Fitting a minibinder to the strands and loop of NifZ

The surface this binder covers on NifZ, a nitrogen fixation protein from Gammaproteobacteria, is a stretch of beta strands and an adjoining loop. It offers a hydrophobic patch of phenylalanine and isoleucine side chains, bordered by arginine, asparagine and glutamates. The 63-residue minibinder lays two helices across it. Every structure and outcome here comes from computation, with no laboratory measurement behind it.

Target sequence: MDVFNARFPTGSEVRVVRNVRNDGSFSGKEKGDLLIEAGETGIVRSSGYFLQNQVIYEVFFPERNRIIGVRDTEVIDASLEWIPCLFRSLDKAYLTLALKMKGEIIAVKGDIVEVQRVYRDLETGKLDYEIEVAGHLVKLDSRALREIEAEPETAASL

Starting binder: QRIRRFRIDLRMEKGNTYFFEFSGKTDEELLAQLREILRKYPFSGKDKRRLARQFFGSLEALQ

Computed backbone of the complex, before any changes:
Amino acid sequence: MDVFNARFPTGSEVRVVRNVRNDGSFSGKEKGDLLIEAGETGIVRSSGYFLQNQVIYEVFFPERNRIIGVRDTEVIDASLEWIPCLFRSLDKAYLTLALKMKGEIIAVKGDIVEVQRVYRDLETGKLDYEIEVAGHLVKLDSRALREIEAEPETAASL
Amino acid sequence: QRIRRFRIDLRMEKGNTYFFEFSGKTDEELLAQLREILRKYPFSGKDKRRLARQFFGSLEALQ
């Protein structure tokens, strides 16, 4: 039983792109409990509408042995490369490349920047971060940022 | 509704092969059998995914 024009027919393998938590409707768990972790895969059982025009998939997650309703916006094709989201809004990260704007260098490799927004293309799985640099908002591929590795305190003489 | 039957041979990462037979009239009945197997056996996450893929592949082939 599938919704007409659903992205994922029955039998499709999908991956959740963010944590799915109990909204109170899943029995045996408390409200707010983690049901499915981002990056886990499942198999579409069916699709339906929620609130008349939001596509919901009924997905079987074999590792959890659970059947969970997930929104169309919460899943991507499982065959796509999985790019974990490492940063959220207000997180700090190192740049892995220099940035130029109209021929002028506005940031260099190793600069610390603050993430403003995260974007995921649900059709390709591509993950982009929007940062603010020199008063400009710049959207960068996820490979342009790396976690800030804490220097050992002894090595940093701090 | 017709009874659907199929068998899955699952080679474990550690060398043993398990045979699972499924028989039922509805997808719900067949899935309940899979879910009991997943509850009963201490599969790795990878083997759980492999079994589920074979299960749904077999189910599709019977439709």
């Amino acid at each position: 039983m599938d919704v007409f024009n659903a992205r994922f027919p029955t039998g499709s393998e999908v991956r959740v792109v963010r944590n799915v938590r109990n909204d109170g409707s899943f029995s045996g768990k408390e409200k707010g409990d983690l049901l499915i972790e981002a990056g886990e895969t499942g198999i579409v059982r069916s699709s339906g509408y929620f609130l008349q025009n939001q596509v919901i998939y009924e997905v079987f997650f074999p590792e959890r042995n659970r059947i969970i309703g997930v929104r169309d916006t919460e899943v991507i094709d499982a065959s796509l490369e999985w790019i974990p989201c490492l940063f959220r809004s207000l997180d700090k990260a190192y740049l892995t490349l220099a940035l130029k704007m109209k021929g002028e260098i506005i940031a260099v490799k190793g600069d610390i920047v603050e993430v403003q927004r995260v974007y995921r293309d649900l059709e390709t799985g591509k993950l982009d971060y929007e940062i603010e640099v020199a008063g400009h908002l710049v959207k960068l591929d996820s490979r342009a940022l790396r976690e800030i590795e804490a220097e050992p305190e002894t090595a940093a003489s701090l | 509704q017709r009874i659907r039957r199929f068998r899955i041979d699952l080679r474990m990462e550690k060398g043993n092969t398990y045979f699972f037979e499924f028989s039922g009239k509805t997808d719900e009945e067949l899935l309940a059998q899979l879910r009991e197997i997943l509850r009963k056996y201490p599969f790795s996450g990878k083997d759980k995914r492999r079994l589920a893929r074979q299960f749904f592949g077999s189910l599709e082939a019977l439709q």

Each mutant is made from the best design so far, called the template, and is judged against it. The starting binder is the first template.

The first substitution is E28D, in the binder's first helix, where Glu28 forms a salt bridge with target Arg45. The modelled interface improves. Asp28 makes the same salt bridge, so the contacts alone don't explain the gain, though a side chain shorter by one methylene may hold its charge in place with less freedom to move. Asp28 enters the template.

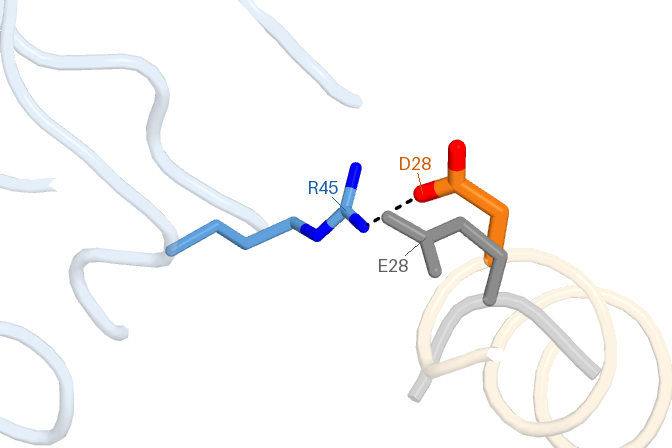
E28D beside target Arg45, with the old side chain in gray, the new one in orange and the target in blue. These views use one predicted model apiece and draw its polar contacts as dashes; the text follows the consensus of the predictions, so the two can differ.

R35K changes another residue of the first helix. Binder Arg35 lies against target Phe60, Asn65 and Ile67, and it hydrogen bonds with both the side chain and the backbone of Asn65. The modelled interface stays about the same. Lys35 still touches Phe60 and Asn65 and keeps the hydrogen bond from its own backbone, but loses the other hydrogen bonds and the Ile67 contact. Those extras apparently give arginine little net advantage. The template keeps Arg35.

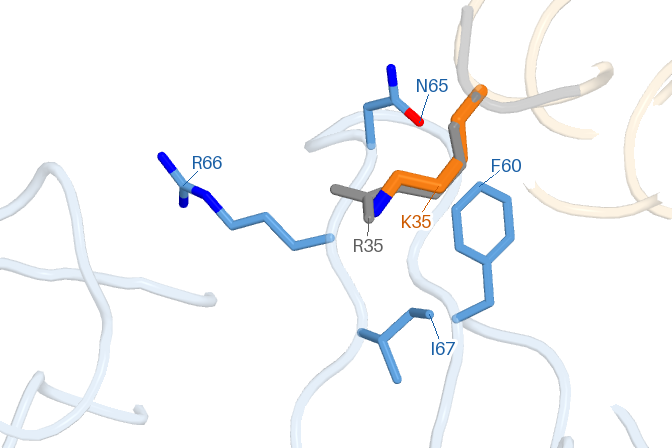
R35K with target Phe60, Asn65, Arg66 and Ile67.

The next mutant combines R35Q with G57A. Binder Arg35 has the contacts just described, while Gly57, in the second helix, has no regular partner on the target. Together they improve the modelled interface. Gln35 rests on target Phe60 and Asn65, hydrogen bonding to the backbone of Asn65 and keeping the bond from its own backbone. A neutral amide may suit this spot, and alanine generally stabilizes a helix better than glycine, but the credit can't be divided. Both are carried forward.

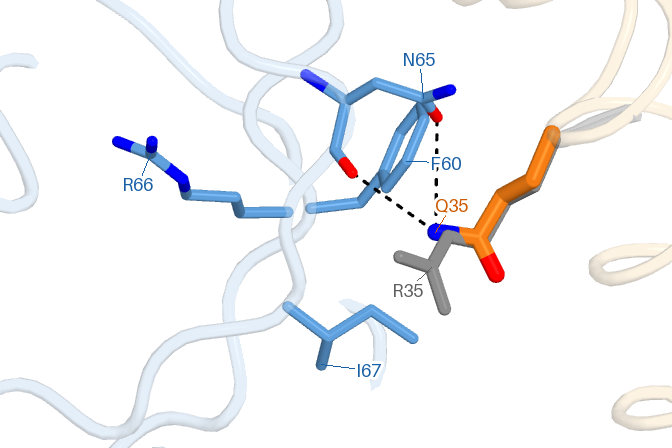
R35Q with target Phe60, Asn65, Arg66 and Ile67.

In the second helix, R53V replaces an arginine that leans on target Glu13 and forms a salt bridge with it. Here the modelled interface deteriorates. Val53 still touches Glu13 but has no charge to pair with it, and binder Phe56 loses its contact with target Arg45. The missing salt bridge is the likeliest cause, perhaps compounded by valine's poor fit in helices. Arg53 stays.

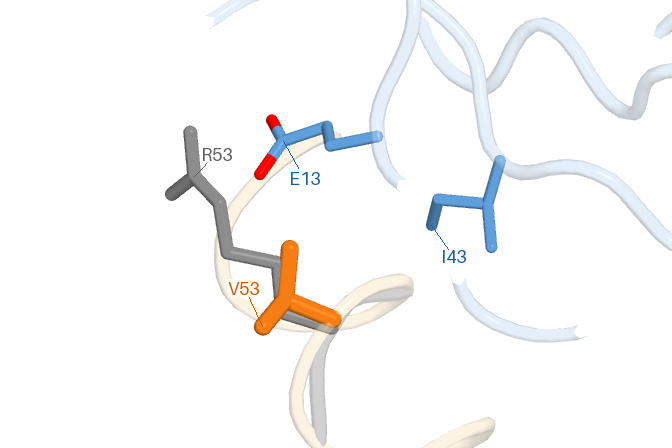
R53V near target Glu13 and Ile43.

R39V and F56M come as a pair. Binder Arg39, in the first helix, only grazes target Asn65, whereas Phe56, in the second, sits against target Ile43, Arg45 and Phe60. The modelled interface deteriorates sharply. Val39 remains marginal, and Met56 reaches only Ile43. The lost contacts suggest that a flexible chain can't cover the surface a flat ring does, although a cost from valine in the helix can't be excluded. Neither is kept.

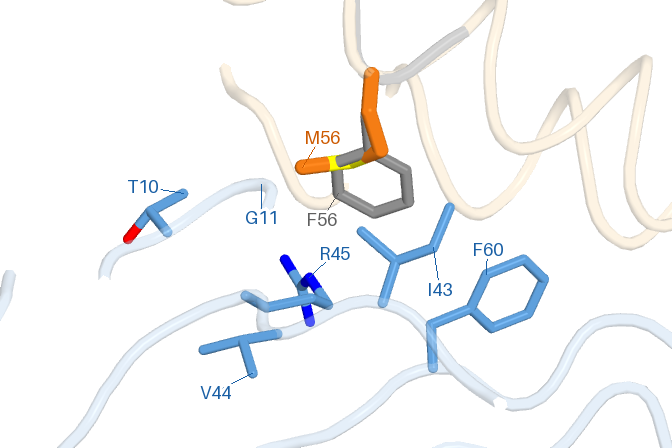
F56M among target residues including Ile43, Arg45 and Phe60.

L31I swaps a leucine in the first helix for its isomer. In the template, Leu31 nestles against target Arg45, Phe60 and Ile67. The result is a deterioration of the modelled interface, and Leu31 is retained. Ile31 touches Arg45 but neither of the hydrophobic partners. Since the two side chains are alike in size and hydrophobicity, shape is the probable explanation: isoleucine branches next to the backbone, while leucine carries its branch farther out toward the target.

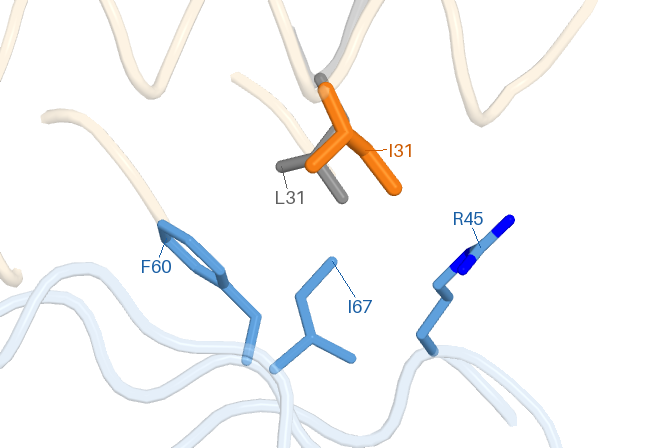
L31I with target Arg45, Phe60 and Ile67.

Also in the first helix, D28E is tried with L34I. Binder Asp28 pairs with target Arg45, and Leu34 rests on target Phe60. With this pair the modelled interface deteriorates, so the template is unchanged. Glu28 keeps the salt bridge, while Ile34 hardly reaches Phe60. Undoing the earlier gain at position 28 could be enough to account for the result, which leaves the cost of the looser packing at 34 uncertain.

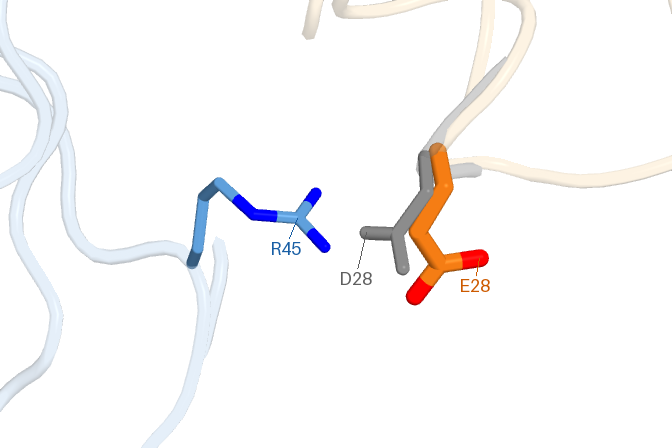
D28E beside target Arg45.

F56Y adds a hydroxyl to the binder ring that contacts target Ile43, Arg45 and Phe60. The modelled interface deteriorates. Tyr56 holds on to Ile43 alone, just as methionine does, so an aromatic ring isn't sufficient. The hydroxyl needs both room and a hydrogen bonding partner, and it may push the ring out of position. Phe56 remains.

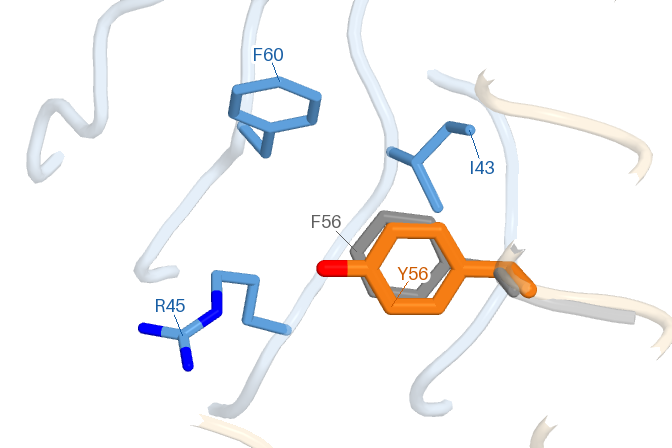
F56Y with target Ile43, Arg45 and Phe60.

With L31Y, an aromatic side chain replaces the binder leucine that meets target Arg45, Phe60 and Ile67. Relative to the template, the modelled interface deteriorates. Tyr31 touches only Arg45, and the effect spreads to the other helix, where binder Phe56 leaves target Phe60 and picks up target Gly11. This suggests that the larger ring doesn't fit leucine's space and shifts the binder on the surface. The substitution is dropped.

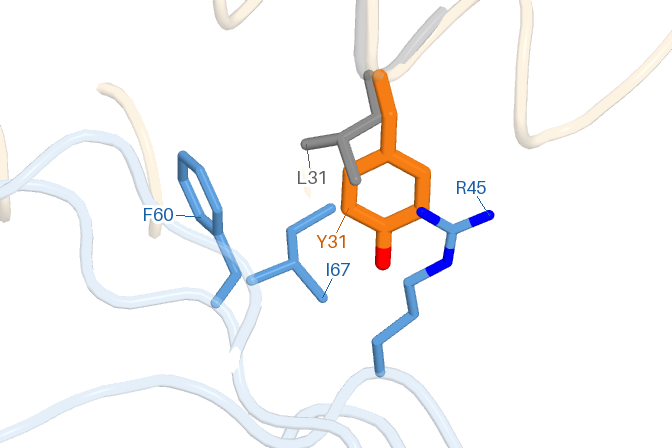
L31Y with target Arg45, Phe60 and Ile67.

L31R puts a long, positively charged side chain in place of the same leucine, next to target Arg45, Phe60 and Ile67. The deterioration of the modelled interface is large. No reliable bound arrangement is predicted, so there are no new contacts to describe. A reasonable inference is that the charge is costly to bury against hydrophobic residues and is also repelled by Arg45. The template keeps Leu31.

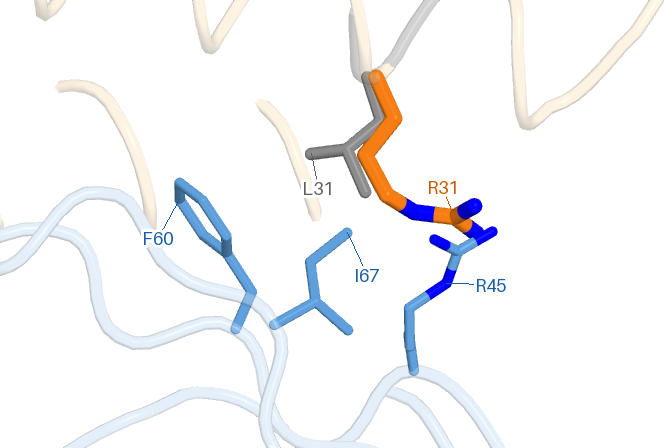
L31R, laid onto the template's pose, with target Arg45, Phe60 and Ile67.

A52F and F56Y alter neighboring turns of the second helix. Binder Ala52 sits against target Phe60 and Pro62, and Phe56 against target Ile43, Arg45 and Phe60. The modelled interface deteriorates severely, and the binder can't be placed on the target with any certainty. Because F56Y alone does less damage, Phe52 probably adds to the harm, by itself or in combination with the tyrosine. Where a methyl group already reaches the target, there may be no room for a ring. Both are discarded.

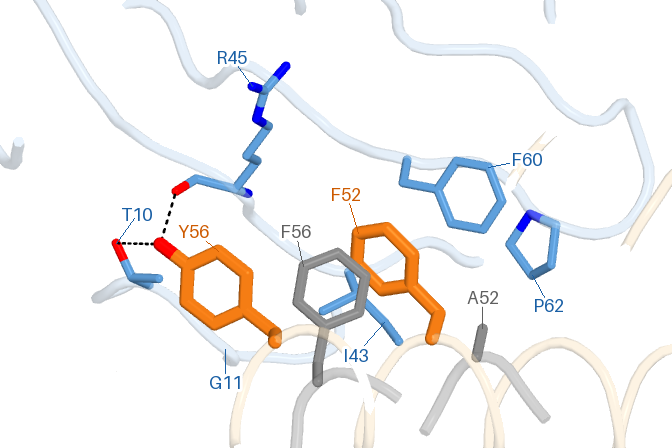
F56Y and A52F with target residues including Ile43, Arg45, Phe60 and Pro62.

R39N shortens and neutralizes the binder arginine that just brushes target Asn65. There is no appreciable change in the modelled interface. Asn39 does gain a hydrogen bond to Asn65, but at the edge of an interface such a bond may merely replace one made with water. Arg39 stays in the template.

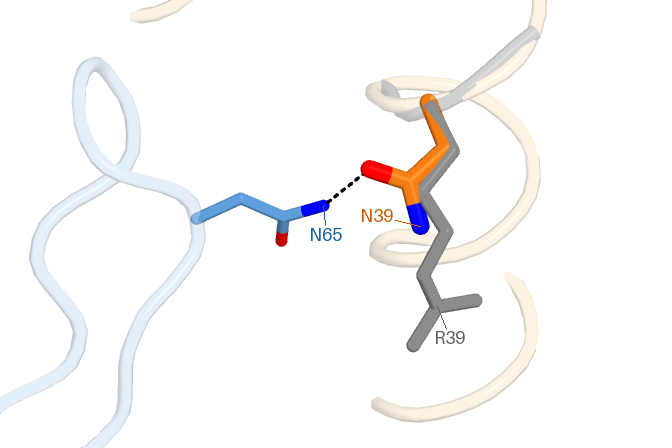
R39N beside target Asn65.

The next pair is N16R, in the binder's second strand, and E60K, in its second helix. Neither Asn16 nor Glu60 is in sustained contact with the target. The modelled interface improves, and both substitutions join the template. Arg16 and Lys60 make no lasting contact either, so direct interactions don't explain this. The binder becomes more positive, which might suit a site bordered by target Glu13 and Glu63 or might affect its own fold. Neither substitution can be singled out.

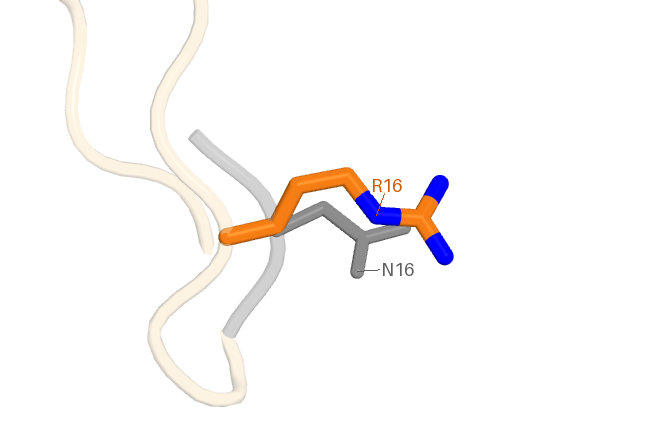
N16R, with no target residue close enough to be drawn.

Q35V and R53M change one residue in each helix. In the current template, Gln35 contacts target Phe60 and Asn65, hydrogen bonding with both the backbone and the side chain of the latter, and Arg53 pairs with target Glu13. This mutant's modelled interface deteriorates greatly. Val35 keeps the packing and the bond from its own backbone, but its side chain can't hydrogen bond. Met53 touches target Glu13 and Ile43 without a salt bridge. Nonpolar contact seems a poor replacement for these polar interactions, though the share of each position is unknown. Neither is adopted.

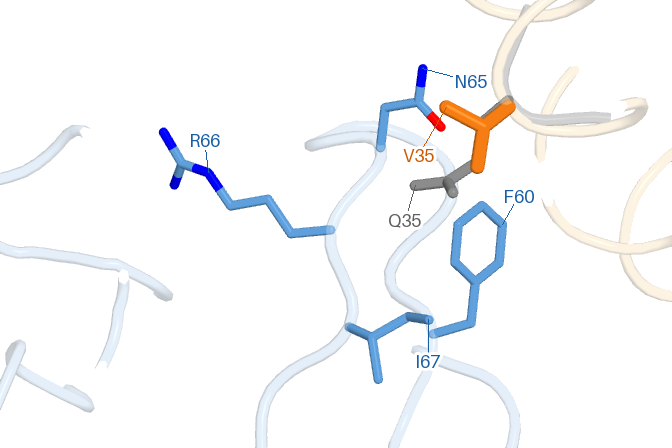
Q35V with target Phe60, Asn65, Arg66 and Ile67.

R49I and F56L both fall in the second helix. Binder Arg49 lies on target Pro62 and forms a salt bridge with target Glu63, while Phe56 covers target Ile43, Arg45 and Phe60. A steep deterioration of the modelled interface follows. Ile49 touches Glu63 without pairing charges, and Leu56 contacts target Gly11 and Ile43, away from Arg45 and Phe60. Elsewhere, binder Gln35 loses its bond to the backbone of target Asn65 and Ala52 loses target Phe60, although Lys48 gains a hydrogen bond to the backbone of target Glu63. Removing the salt bridge and the ring together appears to unseat the binder, and the template stands.

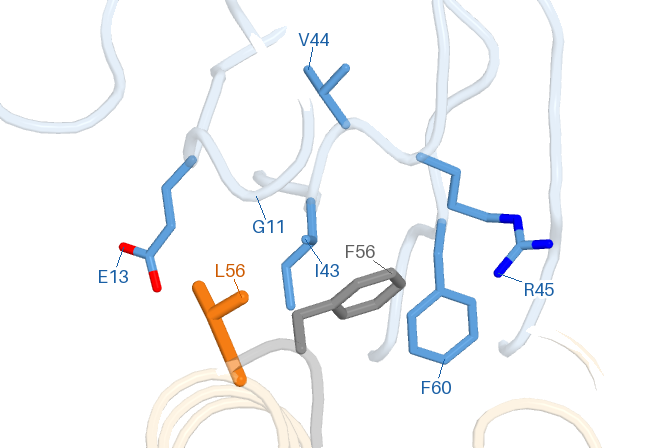
F56L among target residues including Gly11, Ile43, Arg45 and Phe60.

In the following mutant, R39E reverses a charge and K48R conserves one. Binder Arg39 skims target Asn65, and Lys48, in the second helix, rests on target Pro62. The modelled interface holds roughly level. Glu39 is still peripheral, while Arg48 lies against target Pro62 and Glu63 and hydrogen bonds to their backbones. The added contacts may be worth little on an exposed loop, or the two substitutions may offset each other. Neither is carried forward.

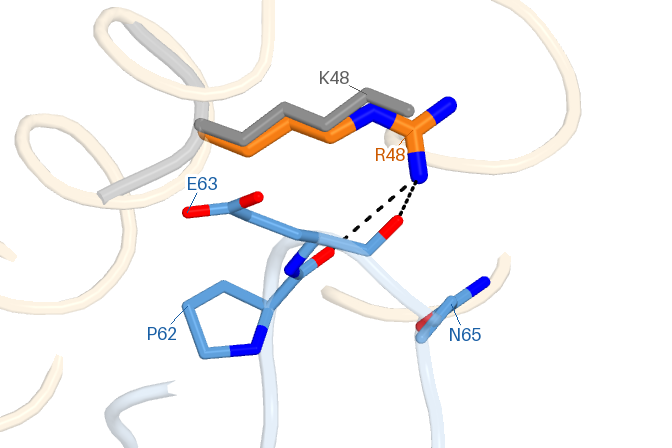
K48R with target Pro62, Glu63 and Asn65.

R16N and D28E return two binder positions to their starting residues. Arg16 has no regular target partner, and Asp28 is paired with target Arg45. The modelled interface deteriorates. Asn16 likewise lacks a partner and Glu28 keeps the salt bridge, so the contacts offer no explanation. The result agrees with the preference for aspartate at 28, but doesn't establish whether Arg16 matters on its own. The template retains Arg16 and Asp28.

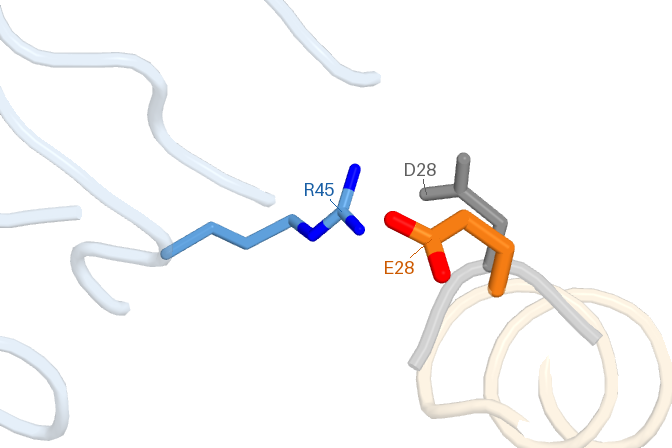
D28E and target Arg45.

R39Y and F56E bring a ring to the first helix and a negative charge to the second. Binder Arg39 makes only glancing contact with target Asn65, while Phe56 lies across target Ile43, Arg45 and Phe60. The modelled interface deteriorates drastically, and the predicted complex is too uncertain for contacts to be assigned. Since position 39 tolerates other changes, the likelier cause is Glu56, which puts a carboxylate on a largely hydrophobic patch, though this mutant doesn't isolate it. Both are set aside.

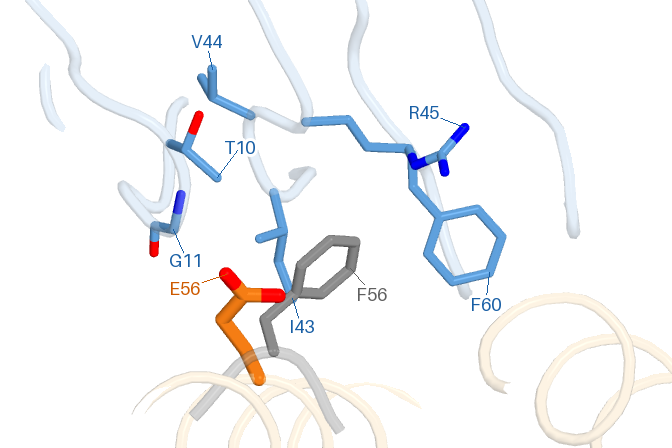
F56E among target residues including Ile43, Arg45 and Phe60.

L31D is combined with R53P. Binder Leu31 fits against target Arg45, Phe60 and Ile67, and Arg53 forms its salt bridge with target Glu13. The modelled interface deteriorates by a wide margin. Binder Asp31 and Asp27 now pair with target Arg45 in place of Asp28, and positions 31, 34 and 35 all lose target Phe60. Pro53 touches target Ile43 instead of Glu13, while binder Lys48 gains contacts with target Phe60 and the backbone of Pro62. A charge on the hydrophobic face probably draws the first helix out of place, and proline may distort the second, but the effects can't be separated. Neither is kept.

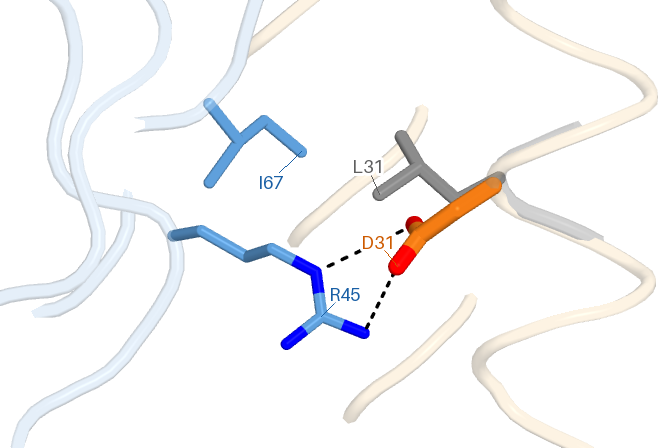
L31D with target Arg45 and Ile67, the template laid onto the mutant's pose.

The best design overall carries N16R, E28D, R35Q, G57A and E60K. Its modelled interface is greatly improved over the starting binder's and is predicted with confidence.

Final binder: QRIRRFRIDLRMEKGRTYFFEFSGKTDDELLAQLQEILRKYPFSGKDKRRLARQFFASLKALQ

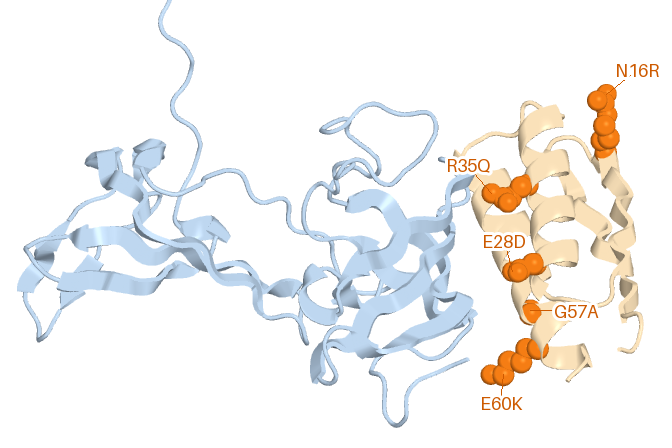
The whole final complex, with the target in pale blue, the binder in pale orange and the side chains that differ from the start as orange spheres.

On this target, the predictions favor a closely fitted hydrophobic center around target Phe60. Binder Leu31 and Phe56 are its clearest anchors, as every mutant that changes either fares worse, even with isoleucine at 31 or tyrosine at 56. Binder Leu34, Leu38 and the small Ala52 complete the packing, though none is tested alone.

Around that center, the predictions favor matched polar partners: a short acidic Asp28 for target Arg45, Arg53 for target Glu13 and, on evidence from paired substitutions only, Gln35 for target Asn65 and Arg49 for target Glu63. Binder positions 39 and 48 look more forgiving, and extra hydrogen bonds there bring no evident gain. Arg16, Ala57 and Lys60 come from favorable pairs but have no steady contact with the target. The changes to avoid, by these predictions, are charges or altered shapes at 31 and 56, probably bulk at 52, and trading the bordering salt bridges for nonpolar contacts.